Nanobody variants against a ribbon-helix-helix protein

The target is a ribbon-helix-helix domain-containing protein from Gammaproteobacteria, possibly one domain of a longer chain. The site is mostly helical and mixes hydrophobic side chains with charged and polar ones, including several glutamates.

Target sequence: MCELYAQEPQTSYDSTKRSIRIQGVVTSISLENKIWQILERIAADEKVTVPEFISTLYQEVIERHGSVKNLASMLRVTCLTYALNSKPLG

Starting nanobody sequence: QLQLVESGGGLVQAGGSMRLSCAASGTFVNYKIGWHRQAPGKQRELVAKIGILFPDYDDSVKGRFTISRDNTKNTVYLQMNSLKVEDTAVYYCAADNIEKRGEYYWGQGTQVTVSS

A model of the two together, with the target as the first chain:
Amino acid sequence: MCELYAQEPQTSYDSTKRSIRIQGVVTSISLENKIWQILERIAADEKVTVPEFISTLYQEVIERHGSVKNLASMLRVTCLTYALNSKPLG
Amino acid sequence: QLQLVESGGGLVQAGGSMRLSCAASGTFVNYKIGWHRQAPGKQRELVAKIGILFPDYDDSVKGRFTISRDNTKNTVYLQMNSLKVEDTAVYYCAADNIEKRGEYYWGQGTQVTVSS
């Protein structure tokens, strides 16, 4: 059996779980590898770490809505919103 | 130290449109960036601000003004439509640190004058 298609743990759709400290609490977050890649790019462009970016975002959402219902969903929406604010649609 | 440079002000006819720009000298993701204005004889008042996701507007400008950010240019824009004479003021860009209370930076201001 060819192992090729069983050996792609870093495909864009596969998820990775990372532990992130947010507001003093270690939180486990599972996101698609592509979303982690985009978060890394955002953090690099903004000259912060991924945990720092997530913490700043978390604070903004808490101030706006009082809670974060789904952290993974928040991060996915943020990646889309940030990308749309960075380049014209095209 | 974050430096802010405003541009785009000037004279405009009532009902017209104008766009203000605020360019930041460095990383601004940690800040809510926005605009305040000060008319002659009045106190400086918040007009609009924007974080990573959410804009906020003073009620007097909702529906007429739109704040947006361009992350590739480290720039925030205030699109002002349906301008009224009462919008005449000096407009100041401001940066308010989301996590460090009291860390606040101001630009030098740009005059917006709306003629009837």

All structures and binding outcomes here are computed predictions, with no experimental measurements behind them. Numbering runs sequentially along each chain and follows no antibody scheme. Each design makes one or more swaps in the reference, the best nanobody so far, and is compared with it.

What happens when G51Y, F54W and E99Y are made together? The binder's Gly51, in CDR2, grazes target Glu60, while its Phe54 lies against target Glu60, Val61, Arg64 and His65. Its CDR3 Glu99 brushes target Gln23, Ser55 and Thr56.

This design is a far poorer predicted binder, and the start remains the reference. No reliable pose emerges. The added bulk may crowd the interface, but no single swap can be blamed.

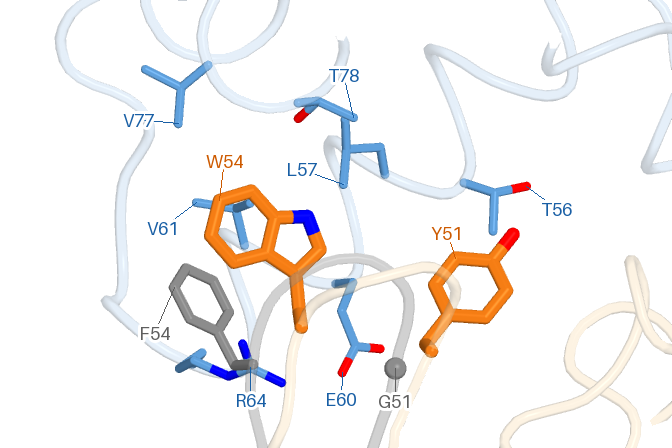
F54W and G51Y near target Glu60, Val61 and Arg64, with old side chains gray, new ones orange and target residues blue. Each close-up shows one of several predicted models, with close polar atoms joined by dashes; some don't hold up in repeat predictions, and the text doesn't count them.

What does E99L do, replacing the CDR3 glutamate that only brushes target Gln23, Ser55 and Thr56?

It gives a better predicted binder, which becomes the reference. Binder Leu99 rests against target Ser55 and Thr56, and binder Asn30 gains a hydrogen bond to target Glu52. Closer packing probably helps, as may removing a negative charge near an acidic surface.

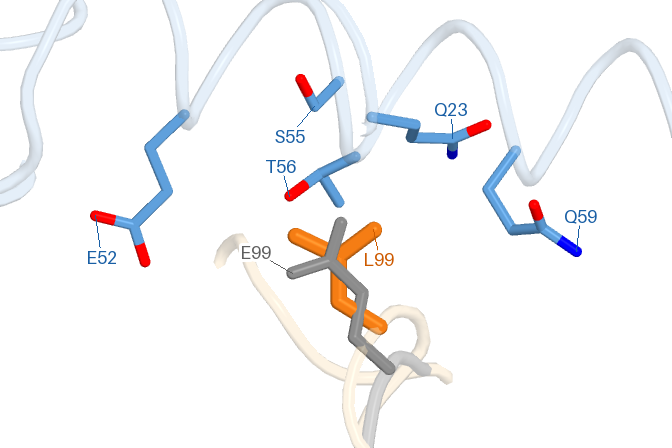
E99L with target Gln23, Glu52, Ser55, Thr56 and Gln59.

How does L53K fare? This CDR2 leucine nestles against target Leu57, Thr78 and Thr81, and its backbone hydrogen-bonds to target Glu60.

The result is a far poorer predicted binder with no dependable pose, so leucine stays. Lysine would probably have to bury its charge among groups that cannot compensate for it.

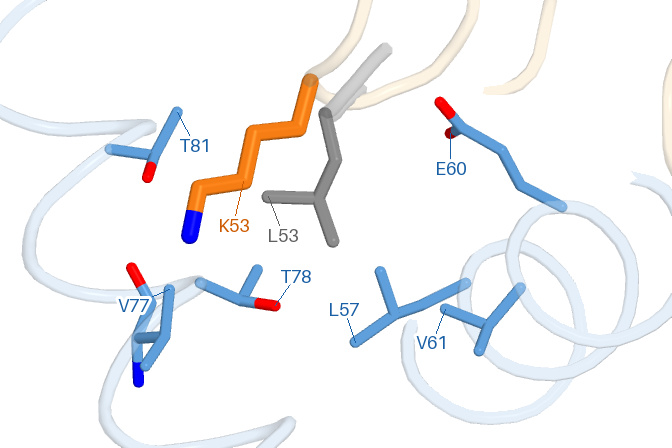
L53K laid onto the reference's pose, among target Leu57, Glu60, Thr78 and Thr81.

What follows from N30H in CDR1, where the asparagine hydrogen-bonds to target Glu52 and Thr56?

Predicted binding is about the same, and the reference stands. Histidine keeps the bond to target Thr56 and leans on target Val48 and Glu52. However, binder Thr27 loses its hold on target Glu46, and binder Arg69 leaves target Asn85, so gains and losses may cancel.

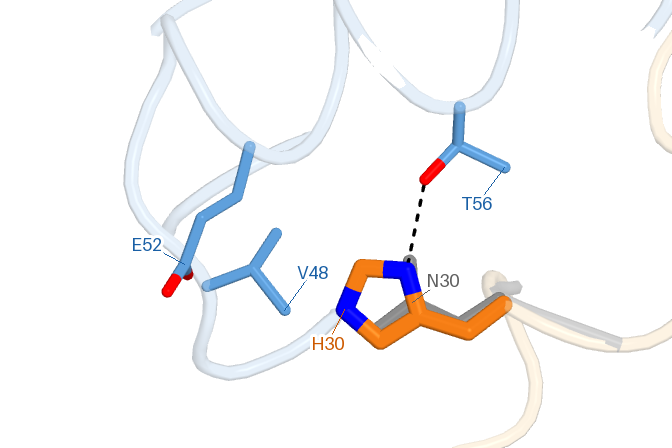
N30H beside target Val48, Glu52 and Thr56.

What is the effect of L99H, at the CDR3 leucine resting against target Ser55 and Thr56?

The design is a comparable predicted binder, and leucine is retained. Histidine covers the same residues and adds a hydrogen bond to target Thr56, while binder Arg69 loses contact with target Asn85. Packing here appears to matter more than strictly hydrophobic character.

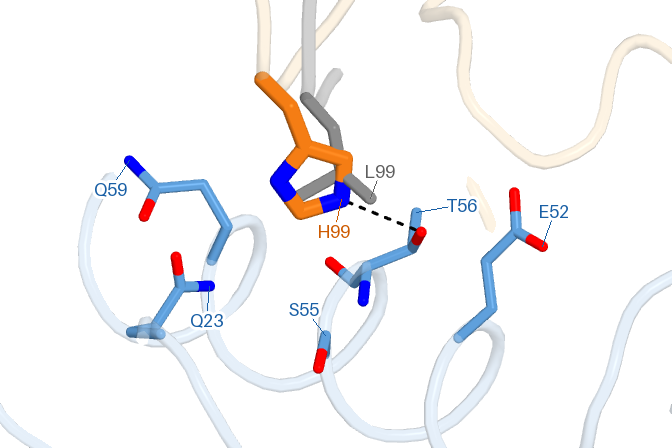
L99H with target Glu52, Ser55, Thr56 and Gln59.

How do G51Y, D56Q and I98Q act together? Binder Gly51 grazes target Glu60, binder Asp56 in CDR2 forms a salt bridge with target Arg64, and binder Ile98 in CDR3 lies against target Thr56 and Gln59.

They make a far poorer predicted binder and are dropped. The nanobody cannot be placed reliably. Crowding by tyrosine or loss of the isoleucine's packing could be responsible, but the effects are not separated.

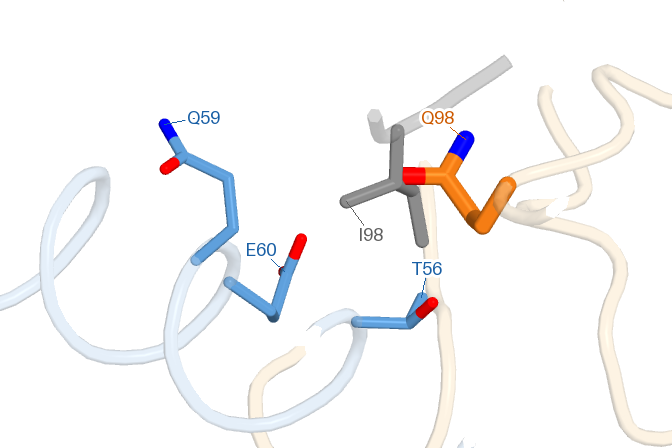
I98Q beside target Thr56, Gln59 and Glu60.

What comes of K32L, at the CDR1 lysine that forms a salt bridge with target Glu63?

This is about as good a predicted binder as the reference, which is kept. Leucine hardly reaches target Glu63. The salt bridge therefore seems to add little, as is common when charged groups can interact with water instead.

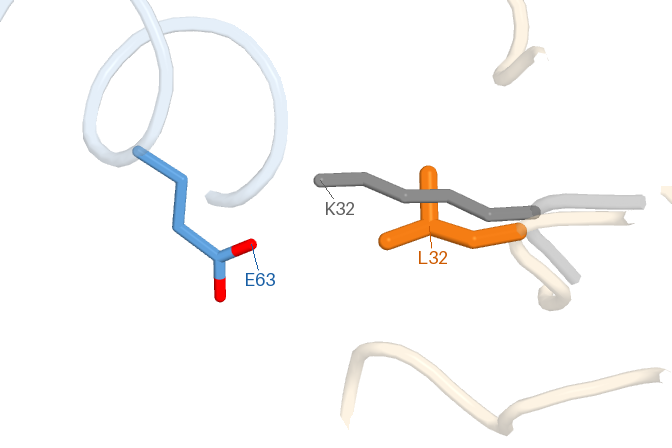
K32L with target Glu63.

How does F54E compare? The CDR2 phenylalanine lies against target Glu60, Val61, Arg64 and His65, with a backbone hydrogen bond to that glutamate.

It is a far poorer predicted binder and is set aside. The pose shifts, leaving binder Glu54 with only a backbone bond to target Arg64. Some contacts form elsewhere, but binder Leu53 leaves target Thr78 and Thr81. Losing the ring and bringing a negative charge near target Glu60 probably unseats the loop.

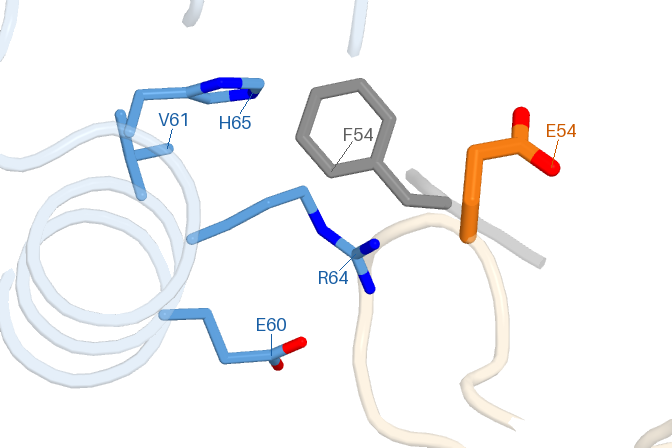
F54E among target Glu60, Val61, Arg64 and His65.

What does D56S do, given that this CDR2 aspartate forms a salt bridge with target Arg64?

Predicted binding is essentially unchanged, and the reference stays. Serine makes no lasting target contact, and binder Arg69 parts from target Asn85. This salt bridge, too, appears dispensable.

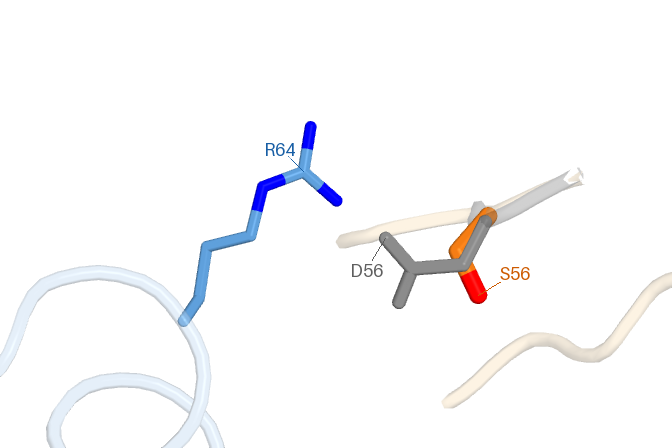
D56S with target Arg64.

What happens with V29N, where the reference's CDR1 valine sits against target Glu46, Val48 and Phe53?

A far poorer predicted binder results, with no trustworthy pose, and valine is kept. Asparagine is similar in size, so the likely problem is polarity: its amide would give up water to face a largely hydrophobic patch.

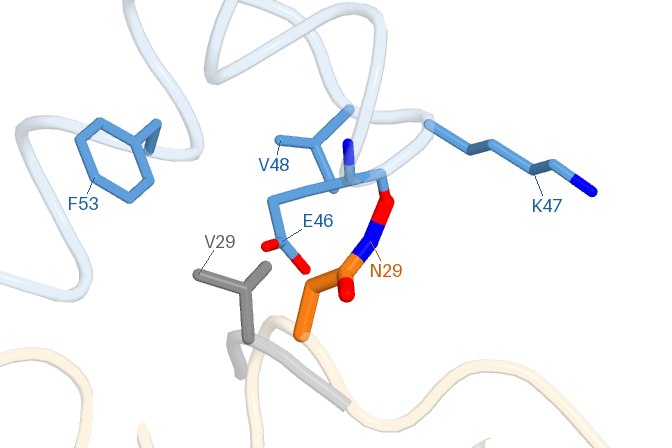
V29N near target Glu46, Lys47, Val48 and Phe53.

What is the effect of G51R, at the CDR2 glycine that grazes target Glu60?

The design is a far poorer predicted binder and is not carried forward. Arginine lies along target Glu60 and pairs with target Glu63, but binder Lys32 loses its own bridge to that residue. Binder Asn30 and Arg69 also lose their links to target Glu52 and Asn85, respectively. A long side chain here seems to disturb more than it adds.

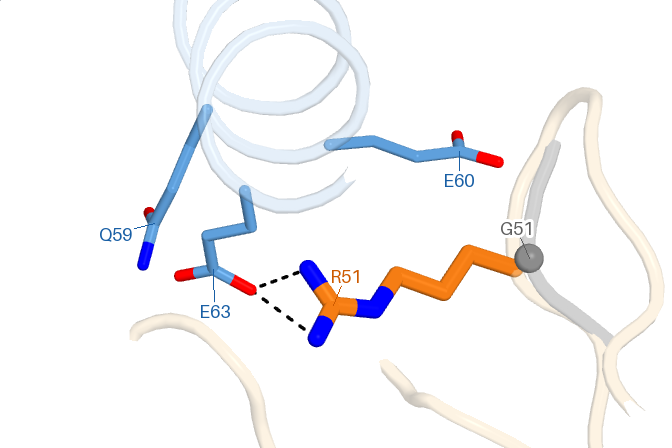
G51R beside target Gln59, Glu60 and Glu63.

How does K32Y fare, replacing the CDR1 lysine paired with target Glu63?

It is a better predicted binder and joins E99L in the reference. Tyrosine lies against target Glu60 and Glu63 and hydrogen-bonds to the latter. Its ring and hydroxyl probably supply a combination of packing and polar contact that neither lysine nor leucine offers.

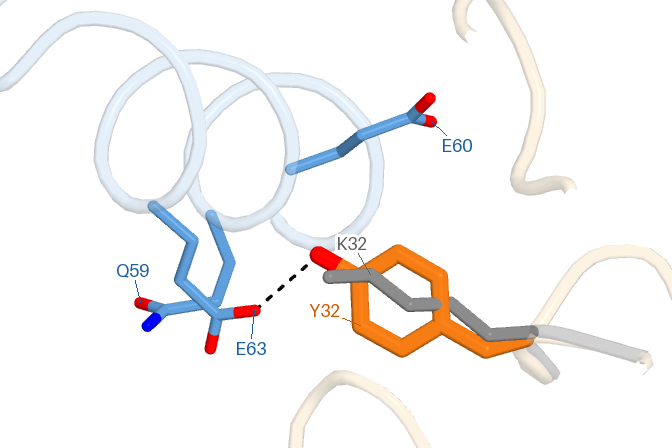
K32Y with target Gln59, Glu60 and Glu63.

What do T27P, D56I and R101K do together? Binder Thr27 in CDR1 touches target Glu46 and hydrogen-bonds to its backbone. Binder Asp56 only skims target Arg64 in this reference, and binder Arg101 in CDR3 forms a salt bridge with target Glu63.

They yield a better predicted binder, and all three enter the reference. Proline rests on target Glu46 and Lys47, isoleucine lies against target Arg64, and lysine preserves the salt bridge. Added packing may outweigh the loss of the threonine's hydrogen bond and of another from binder Pro55's backbone to target Arg64, though no swap can be credited alone.

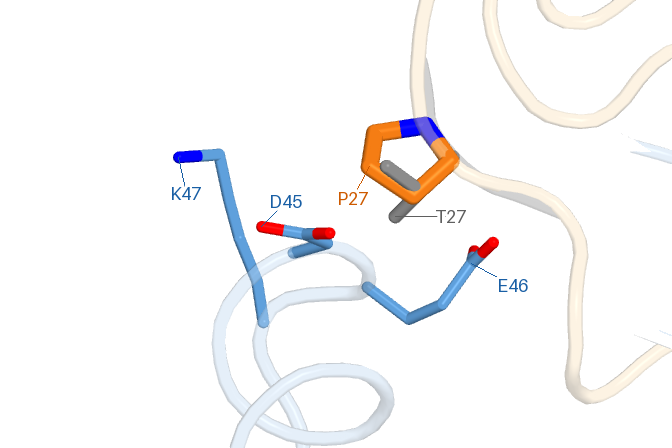
T27P beside target Asp45, Glu46 and Lys47.

What follows from P27Q, Y32N and L53D? Binder Pro27 rests on target Glu46 and Lys47, binder Tyr32 on target Glu60 and Glu63, and binder Leu53 on target Leu57, Thr78 and Thr81.

This design is a far poorer predicted binder, so the reference holds. No convincing pose is found. Charge at binder position 53 is a plausible cause, given L53K, but the other swaps may contribute.

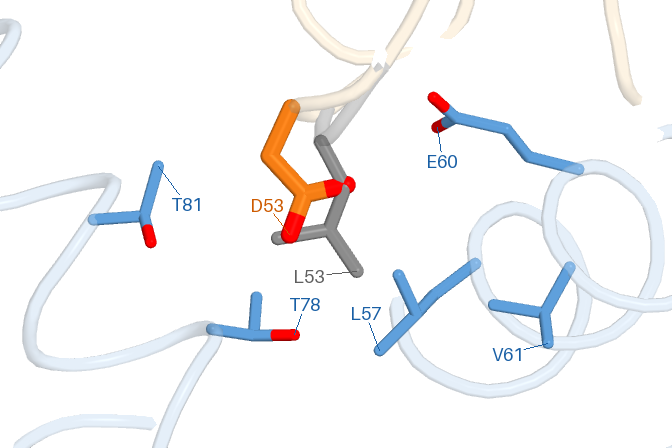
L53D laid onto the reference's pose, among target Leu57, Glu60, Thr78 and Thr81.

How does a design with V29P, F54L and I56T compare? Binder Val29 meets target Glu46, Val48 and Phe53, binder Phe54 covers target Glu60, Val61, Arg64 and His65, and binder Ile56 lies against target Arg64.

It is a far poorer predicted binder, and none of the swaps is kept. Proline misses target Phe53, while the threonine and the new leucine's backbone hydrogen-bond to target Arg64. Binder Leu53 moves from target Thr78 and Thr81 toward the ring's former partners. The resemblance to F54E suggests that losing the ring matters, without isolating it.

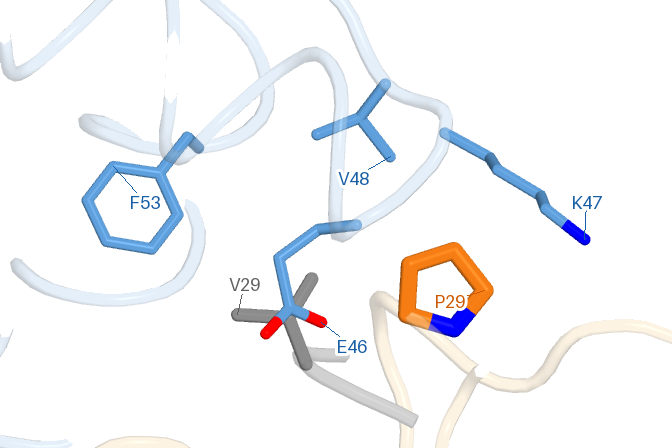
V29P near target Glu46, Lys47, Val48 and Phe53.

What comes of G51R, F54R and K101R? Binder Gly51 grazes target Glu60, binder Phe54 covers target Glu60, Val61, Arg64 and His65, and binder Lys101 pairs with target Glu63.

The combination is a far poorer predicted binder, lacks a reliable pose and is dropped. G51R, already costly alone, might suffice to explain this. Extra positive charge apparently cannot substitute for fit, even near glutamates.

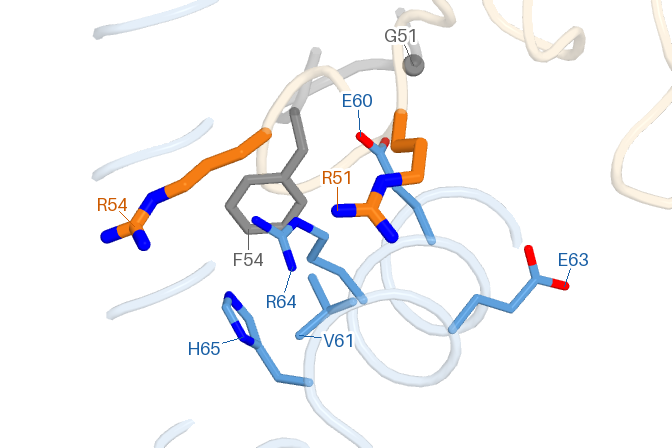
F54R and G51R laid onto the reference's pose, near target Glu60, Val61, Glu63, Arg64 and His65.

What does L53N do, at the CDR2 leucine nestled against target Leu57, Thr78 and Thr81?

It makes a poorer predicted binder, so leucine remains. Asparagine keeps the backbone bond to target Glu60 and adds a hydrogen bond to target Thr78, but the packing is gone. The new bond probably cannot repay the lost hydrophobic contact.

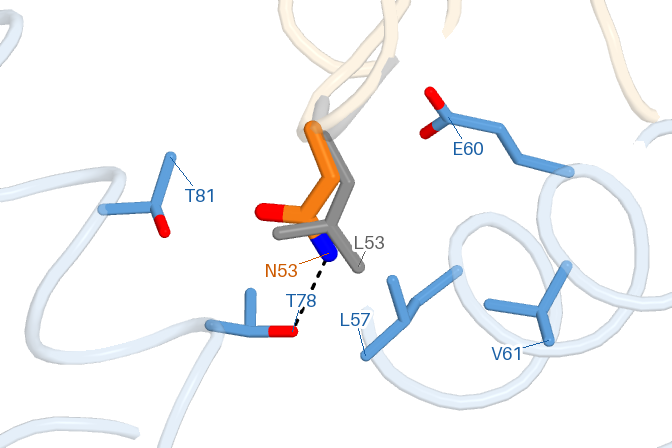
L53N among target Leu57, Glu60, Thr78 and Thr81.

What happens with F54D, replacing the CDR2 ring that covers target Glu60, Val61, Arg64 and His65?

The design is a poorer predicted binder, and phenylalanine stays. Aspartate makes only a backbone bond to target Arg64, and binder Leu53 trades target Thr78 and Thr81 for target Glu60, Val61 and Arg64. The ring seems to help hold its neighbor in place.

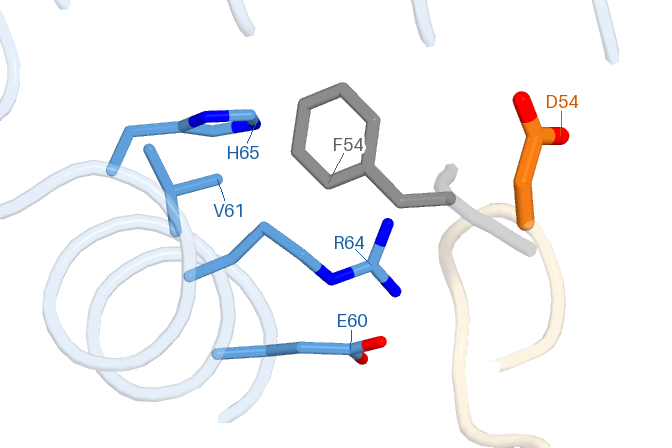
F54D with target Glu60, Val61, Arg64 and His65.

How does Y32H fare, where the CDR1 tyrosine lies against target Glu60 and Glu63 and hydrogen-bonds to the latter?

A poorer predicted binder results, and tyrosine is kept. Histidine scarcely contacts either glutamate, probably because it is too short to reproduce tyrosine's reach.

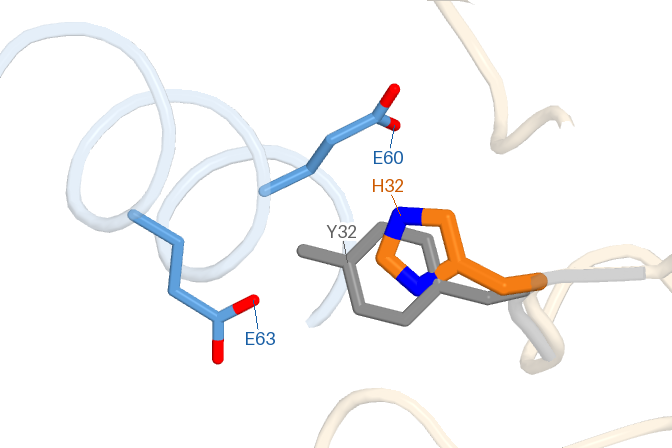
Y32H beside target Glu60 and Glu63.

The best design overall carries T27P, K32Y, D56I, E99L and R101K. It is a far better predicted binder than the start, with a confidently modelled interface.

Final nanobody sequence: QLQLVESGGGLVQAGGSMRLSCAASGPFVNYYIGWHRQAPGKQRELVAKIGILFPIYDDSVKGRFTISRDNTKNTVYLQMNSLKVEDTAVYYCAADNILKKGEYYWGQGTQVTVSS

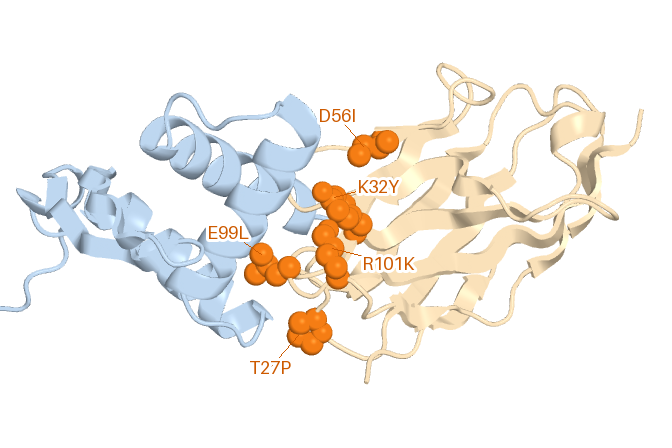
The whole final complex, with the target pale blue, the binder pale orange and side chains that differ from the start as orange spheres.

The predictions favor an interface built on three hydrophobic binder residues: Val29 against target Val48 and Phe53, Leu53 against target Leu57, Thr78 and Thr81, and Phe54 across target Val61, Arg64 and His65. The binder's backbone at positions 52 to 54 hydrogen-bonds to target Glu60, with glycine preferred at binder position 51.

Around this core, they favor tyrosine at binder position 32, reaching target Glu60 and Glu63, and leucine or histidine at binder position 99, against target Ser55 and Thr56. Binder Pro27, Ile56 and Lys101 are favored as a set, while binder positions 30 and 56 tolerate some variation. The predictions argue against polar or charged replacements in the hydrophobic core, bulk at binder position 51, and giving up close packing merely to gain a hydrogen bond or salt bridge.